# Substitutions in a minibinder against a Bacillus HNH endonuclease

The target was an HNH endonuclease from Bacillus: MDQETEDAFLNLQLKKKEQWYCDFCGEIIESDKEGMFQWDSDLDLKAINFRIVHHKTVKQCHPKNNERHLSDGHLHWYTGSEGLSDLLTFKHKYKLDLLEFDEIIRRLHVDYYEEARKYFAISRNNGDEHDVYEIGDYSQAALKSIIRKYGKKVW

The starting minibinder was: MKEKIVMLLISGGHGIFIMESEDGKYFVYLAENKEKKEIPKELADEAINLVDDLYNKKDYEPTPREYEKVQDEAFKLLIDYLGIKIEEQ

Co-folded model of the target and the binder:
Amino acid sequence: MDQETEDAFLNLQLKKKEQWYCDFCGEIIESDKEGMFQWDSDLDLKAINFRIVHHKTVKQCHPKNNERHLSDGHLHWYTGSEGLSDLLTFKHKYKLDLLEFDEIIRRLHVDYYEEARKYFAISRNNGDEHDVYEIGDYSQAALKSIIRKYGKKVW
Amino acid sequence: MKEKIVMLLISGGHGIFIMESEDGKYFVYLAENKEKKEIPKELADEAINLVDDLYNKKDYEPTPREYEKVQDEAFKLLIDYLGIKIEEQ
Repeated sequence: MDQETEDAFLNLQLKKKEQWYCDFCGEIIESDKEGMFQWDSDLDLKAINFRIVHHKTVKQCHPKNNERHLSDGHLHWYTGSEGLSDLLTFKHKYKLDLLEFDEIIRRLHVDYYEEARKYFAISRNNGDEHDVYEIGDYSQAALKSIIRKYGKKVW
Repeated sequence: MKEKIVMLLISGGHGIFIMESEDGKYFVYLAENKEKKEIPKELADEAINLVDDLYNKKDYEPTPREYEKVQDEAFKLLIDYLGIKIEEQ
């Protein structure tokens, strides 16, 4: 089964690697040209509070001013092969929380991750035991299984 | 006295913060040295405006290099005033 056919059966709400949920408003960012990758810096220059939000030209999805240590970049700088390379370089340029930063990498560069992650809490509460939750194994099969089980069905 | 961060400038792997105190004074905080040095408000405004003018351009999306360049300029403006030499990385 080719991937396009399988994706149709998964009832995805997002176009993979083209759309993401905004961390501020919860609505879909329709393309990587309509989003921003943002973070803050503490006084030791540790990068913290990584987030993906709408670009200001689409929606005001961040504090109106940049009064704190807010830093950002256009979301499309961090997508695709060049974006992945830049994110990996980012790890060397900044002190940061590795778990939080790797979440951004997974959201931008792991197929099905952005879709599946919205079901992680429900899956965990139902007692599903997956390598996803015990050892952090975000395999394509595990992510698709979560989407298949919890994805919204049209009846 | 409480200070708030107004802006972070990063250049060549070095970071400084522009801070404003409750009494309206402005400082540069040197993250590497953990030193705070007062600067004139006019200088703080000049550095902030260099960056803000690029971010607020309409109908133009700056490249990553253009953002880097204005941050370097604002950073250099403040470092030159303070008389600090920065090693190239």

All structures and changes in binding described here were predicted by computation, and none was checked by experiment.

Variant 1. With arginine in place of Ile10, predicted affinity probably stayed level with the starting design. On the binder's first strand, Ile10 had rested against target Tyr94. Arginine kept that contact and hydrogen-bonded to target Ser41, while binder Met7, Ile48 and Asp52 met target Arg68. The extra contacts brought no clear benefit, and isoleucine stayed.

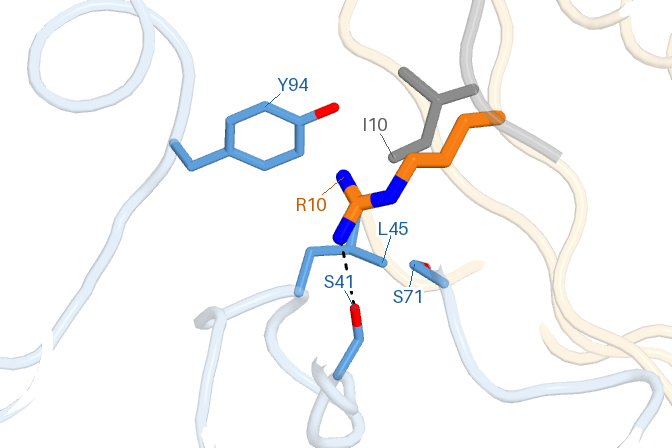
Arginine in place of Ile10 near target Ser41, Leu45 and Tyr94, with the old side chain gray, the new one orange and target residues blue. Each close-up shows one of several predicted models, with close polar atoms joined by dashes; only those that persist from model to model count as bonds in the text.

Variant 2. Tryptophan in place of Phe17 was likely a setback for modelled binding. On the second strand, phenylalanine had lain against target Leu43 and Leu45, two greasy loop residues. Tryptophan could not be placed reliably, perhaps because its larger ring did not fit there. Phe17 was retained.

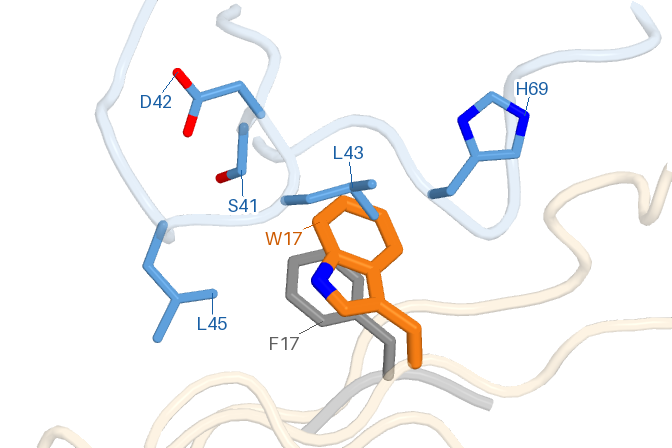
Tryptophan in place of Phe17, with target Leu43, Leu45 and His69.

Variant 3. Taken together, leucine in place of Pro64 and valine in place of Ile84 appeared to favor binding in the prediction. On the second helix, leucine kept proline's contact with target Trp77 and also reached target Asp86, which gained a salt bridge to binder Arg65. Loop position 84 had no lasting contact before or after, so leucine was the likelier cause, though it was not tested alone. Both substitutions were carried forward.

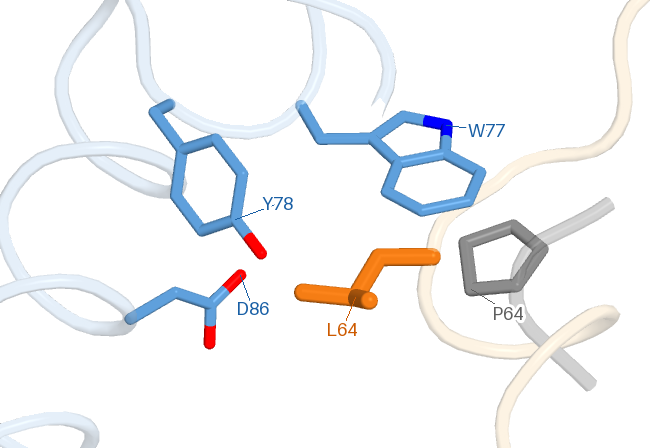
Leucine in place of Pro64, with target Trp77, Tyr78 and Asp86.

Variant 4. The binder with tyrosine in place of Leu8 lost predicted affinity and was set aside. This first-strand position still touched target Leu45 and now reached target Tyr94, but binder Ile10 lost its own contact with Tyr94. The bulky ring may simply have displaced a useful neighbor.

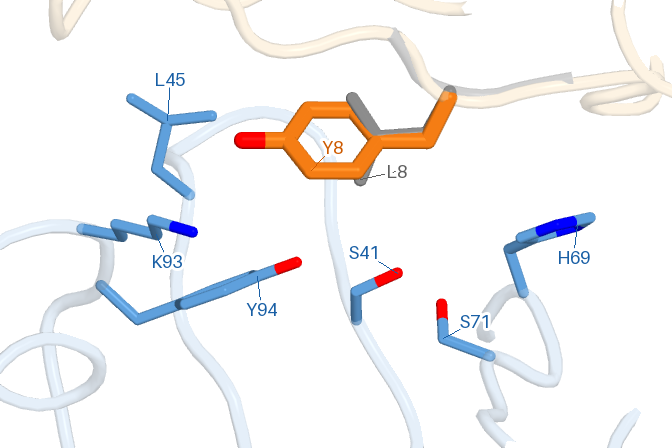
Tyrosine in place of Leu8, with target Leu45, His69 and Tyr94.

Variant 5. For leucine in place of Phe17 and histidine in place of Arg65, the predicted outcome was a loss of affinity. Leucine still met target Leu43 and Leu45 but no longer reached Asp42. On the second helix, the shorter, mostly uncharged histidine gave up arginine's salt bridges to target Glu82 and Asp86. Either change could have been responsible, and neither was kept.

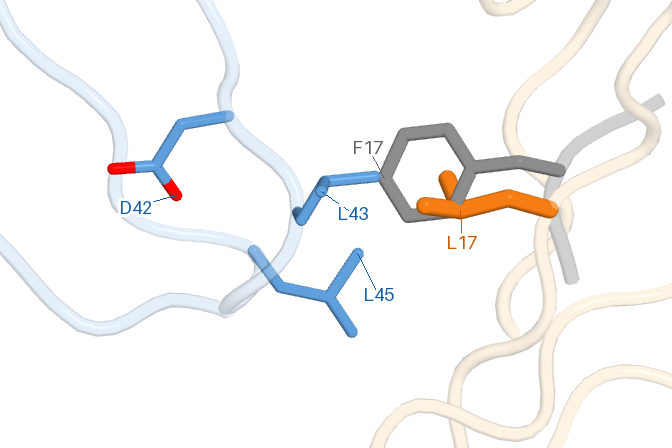
Leucine in place of Phe17, with target Asp42, Leu43 and Leu45.

Variant 6. Phenylalanine in place of Ile5, arginine in place of Tyr29: computed binding deteriorated against the best design so far. On the first strand, position 5 stayed on target His69 but traded Leu43 for Arg68. On the third, arginine kept tyrosine's contact with target Leu43 and hydrogen-bonded to its backbone, while binder Phe17 lost touch with target Asp42. Poorer nonpolar packing around Leu43 may have outweighed the new bond, and the pair was dropped.

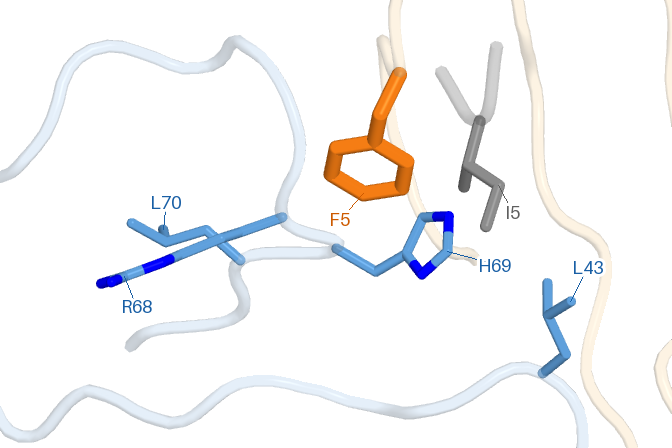
Phenylalanine in place of Ile5, with target Leu43, Arg68 and His69.

Variant 7. With arginine in place of Ile10, now alongside Leu64 and Val84, predicted affinity probably rose above the best design so far. Arginine again preserved the contact with target Tyr94, but this time it lay against target Leu45 and hydrogen-bonded to its backbone, using both its nonpolar stem and its polar tip. Binder Phe17 lost target Asp42, and binder Glu68 lost a salt bridge to target Lys93. The different placement may explain the contrast with variant 1, though the contacts did not reveal why it arose. Arg10 was carried forward.

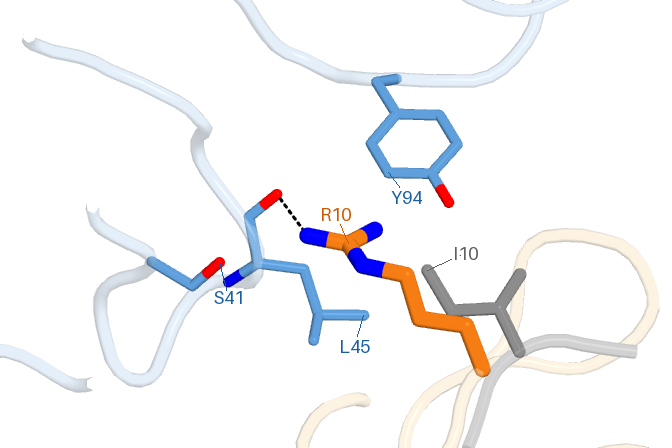
Arginine in place of Ile10, with target Ser41, Leu45 and Tyr94.

Variant 8. Lysine in place of Leu64 with isoleucine in place of Tyr67 was likely a major setback for predicted binding. Both second-helix positions still touched target Trp77, and lysine formed a salt bridge with target Asp86. However, binder Arg65 lost its salt bridges, and the backbone of binder Pro62 lost its hydrogen bond to Trp77. A charge and a smaller side chain may have seated the helix poorly against the tryptophan. The pair was discarded.

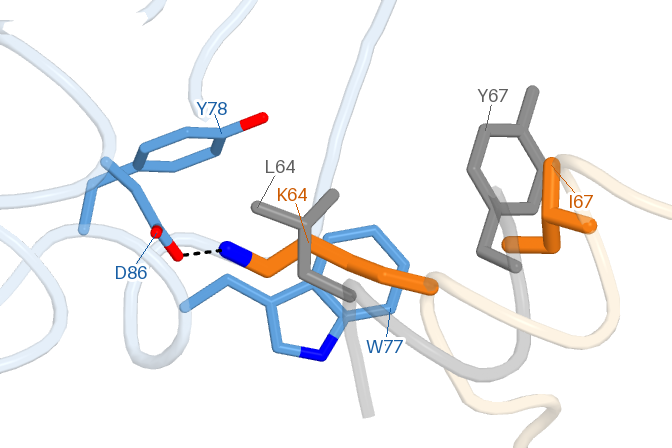
Lysine in place of Leu64 and isoleucine in place of Tyr67, with target Trp77, Tyr78 and Asp86.

Variant 9. Taken together, glutamate in place of Leu64 and phenylalanine in place of Tyr67 appeared to strongly disfavor modelled binding. Both positions lost their hold on the target, Trp77 included, and the binder shifted. Its Leu8 and Arg10 left target Leu45 as new contacts formed around target Arg68. Repulsion between glutamate and target Asp86 was a plausible cause, but the missing tyrosine hydroxyl could also have mattered. Neither substitution was kept.

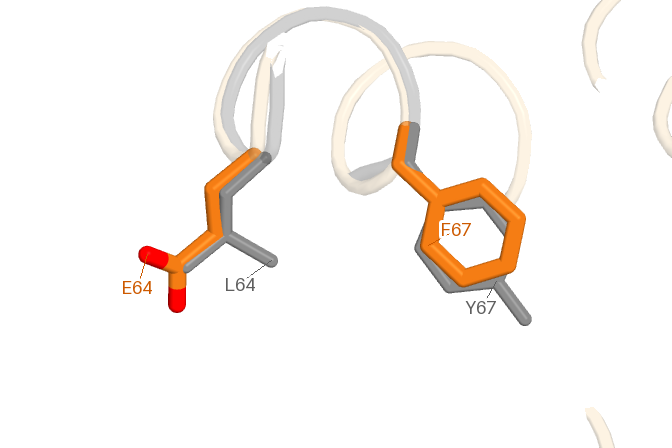
Glutamate in place of Leu64 and phenylalanine in place of Tyr67, with the old binder laid onto the new pose.

Variant 10. The binder with serine in place of Glu61 kept about the same predicted affinity. Like glutamate, serine hydrogen-bonded from this loop to target His76, suggesting that neither length nor negative charge was essential. Glu61 stayed.

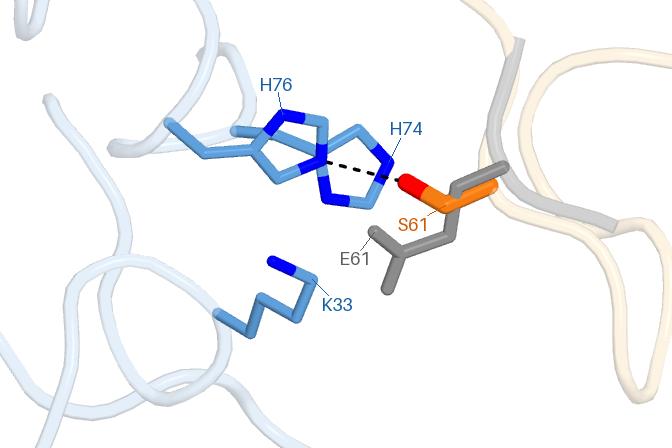
Serine in place of Glu61, with target Lys33, His74 and His76.

Variant 11. For leucine in place of Tyr55 and lysine in place of Arg65, the prediction was essentially unchanged affinity. On the first helix, position 55 lost its hydrogen bond to target Asp72 and its contact with Trp77, while lysine did not maintain the bridges to target Glu82 and Asp86. Either these interactions were worth little, or a new contact between binder Leu64 and target Tyr78 compensated. The best design so far stood.

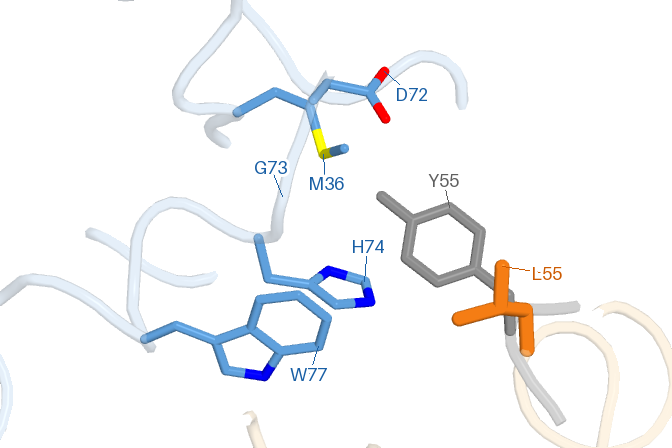
Leucine in place of Tyr55, with target Asp72, His74 and Trp77.

Variant 12. Methionine in place of Glu32, leucine in place of Glu61: computed binding held steady against the best design so far. Loop position 32, previously without a stable contact, only grazed target Leu45, and position 61 exchanged its bond to target His76 for contact with target Lys33. Binder Tyr55 and Pro62 reached target His74, and binder Asn56 hydrogen-bonded to target Lys56, but Arg10 lost its bond to the target backbone. Gains and losses may have cancelled, and the pair was not adopted.

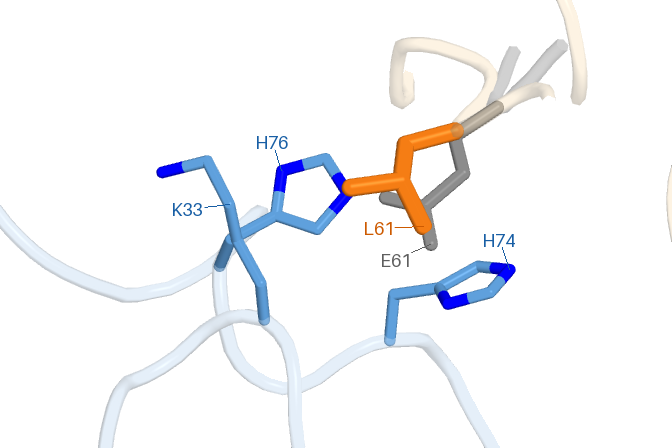
Leucine in place of Glu61, with target Lys33, His74 and His76.

Variant 13. With tyrosine in place of Phe17, predicted affinity probably sank below the best design so far. Tyrosine kept target Leu43 and Leu45, added contacts with target Asp42 and His69, and hydrogen-bonded to the Asp42 backbone. The contacts did not explain the loss, though partly burying a hydroxyl can cost more than its bond repays. Phenylalanine remained.

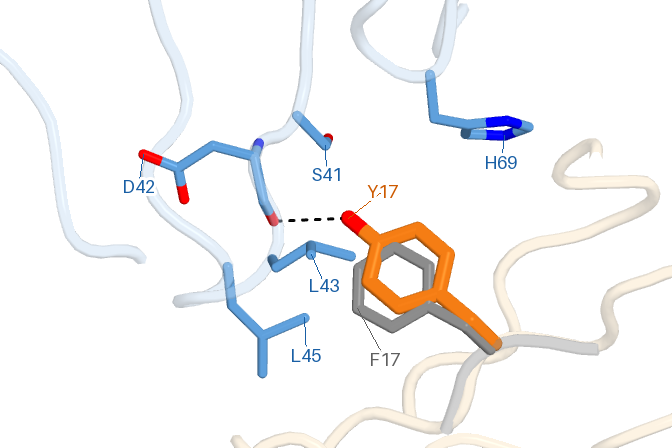
Tyrosine in place of Phe17, with target Asp42, Leu43, Leu45 and His69.

Variant 14. Lysine in place of Glu61 with alanine in place of Leu64 was likely a large setback for modelled binding. Lysine lost the hydrogen bond to target His76 and merely brushed it and His55. Alanine still touched target Trp77 but fell short of Asp86. Variant 12 had tolerated losing that bond, which pointed to reduced packing at 64, although a positive charge near target Lys33 could also have hurt. Both were dropped.

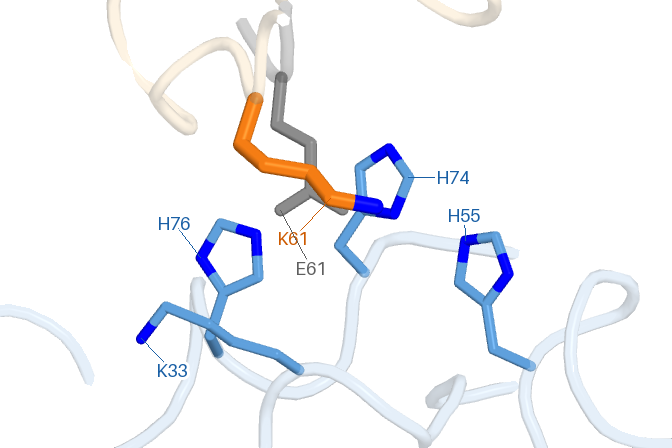
Lysine in place of Glu61, with target Lys33, His55 and His76.

Variant 15. Taken together, serine in place of Met7 and histidine in place of Arg65 appeared neutral for predicted binding, and were not kept. First-strand position 7 only skimmed target His69 either way. Histidine again gave up the bridges to target Glu82 and Asp86, while binder Leu64 gained target Tyr78. This made the replacement of Phe17 the likelier culprit in variant 5.

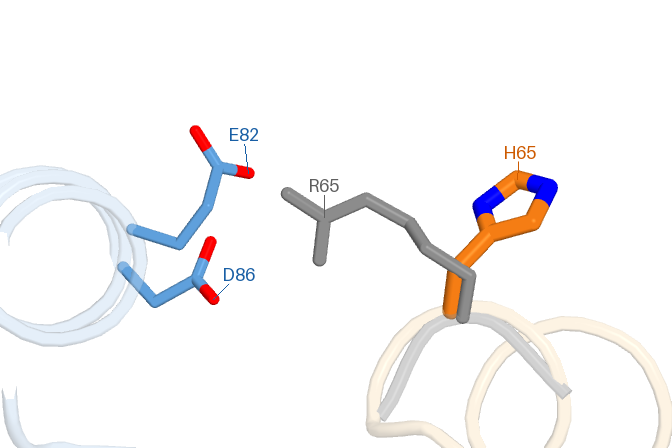
Histidine in place of Arg65, with target Glu82 and Asp86.

Variant 16. The binder with phenylalanine in place of Ile5 and tyrosine in place of Leu8 lost a great deal of predicted affinity. Position 5 moved from target His69 to Leu43 and Arg68, and position 8 kept target Leu45 but swapped His69 for Ser41. Binder Phe17 also met Ser41, while binder Arg10 lost both its packing and its hydrogen bond with Leu45. The two rings may have crowded the first strand's interface, and both were discarded.

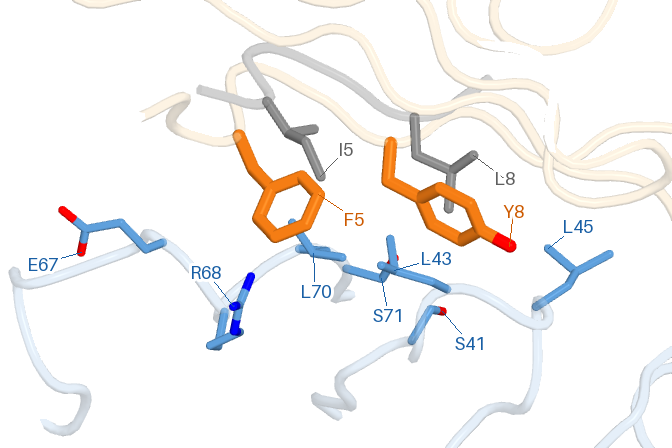
Tyrosine in place of Leu8 and phenylalanine in place of Ile5, with target Ser41, Leu43, Leu45 and Arg68.

Variant 17. For asparagine in place of His14 and proline in place of Ala31, the predicted outcome was a gain of affinity. Before and after, second-strand position 14 grazed target Leu45 and loop position 31 sat against it. Binder Glu68 regained its salt bridge to target Lys93, while binder Leu8 left Leu45. Proline may have stiffened the loop in a useful shape, but the contacts gave no clear explanation and neither substitution was tested alone. Both were kept.

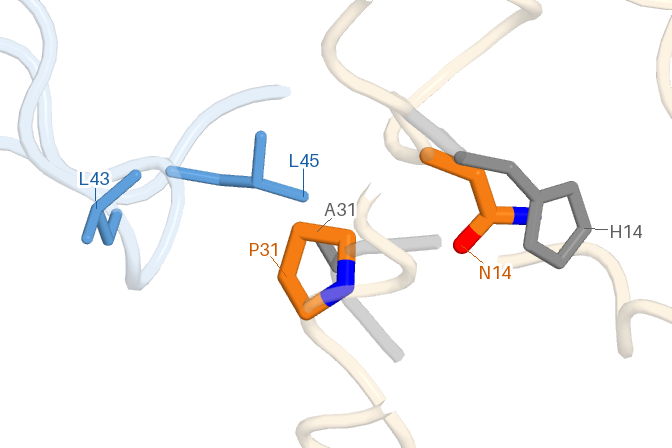
Proline in place of Ala31 and asparagine in place of His14, with target Leu43 and Leu45.

Variant 17 was the best design overall, carrying Arg10, Asn14, Pro31, Leu64 and Val84. It was predicted to bind far better than the start, with a confidently modelled interface. Its sequence was: MKEKIVMLLRSGGNGIFIMESEDGKYFVYLPENKEKKEIPKELADEAINLVDDLYNKKDYEPTLREYEKVQDEAFKLLIDYLGVKIEEQ

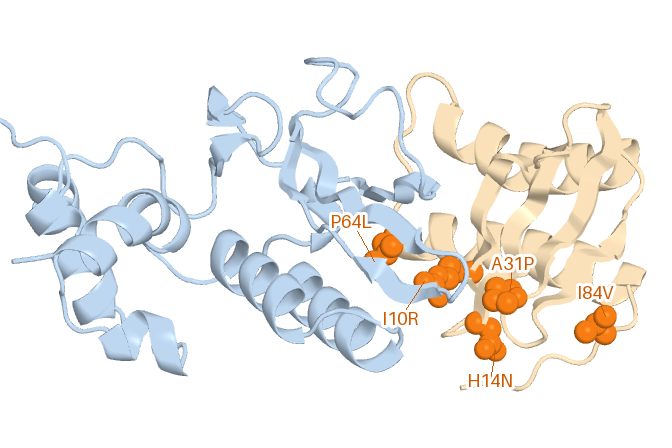
The final complex, with the target pale blue, the binder pale orange and side chains that differ from the start as orange spheres.

The predictions favored a binder that covered two patches of the target. At the target's Leu43 and Leu45 loop, they preferred phenylalanine at binder position 17 to tryptophan, tyrosine and probably leucine. The best design surrounded that loop with Tyr29, Pro31 and an Arg10 able to reach the Leu45 backbone, and paired its Lys34 with target Asp44. Near target His69, designs with aliphatic side chains at binder positions 5 and 8 fared better than those with aromatic rings.

Around target Trp77, the predictions favored leucine at binder position 64 together with tyrosine at 67. Every variant that replaced Leu64 with a charged residue or alanine fared far worse, although each carried a second substitution. The polar contacts of binder Tyr55, Glu61 and Arg65 appeared more replaceable. Overall, the predictions favored preserving well-fitted nonpolar packing at both patches and avoiding extra aromatic bulk on the strands, even when it added contacts.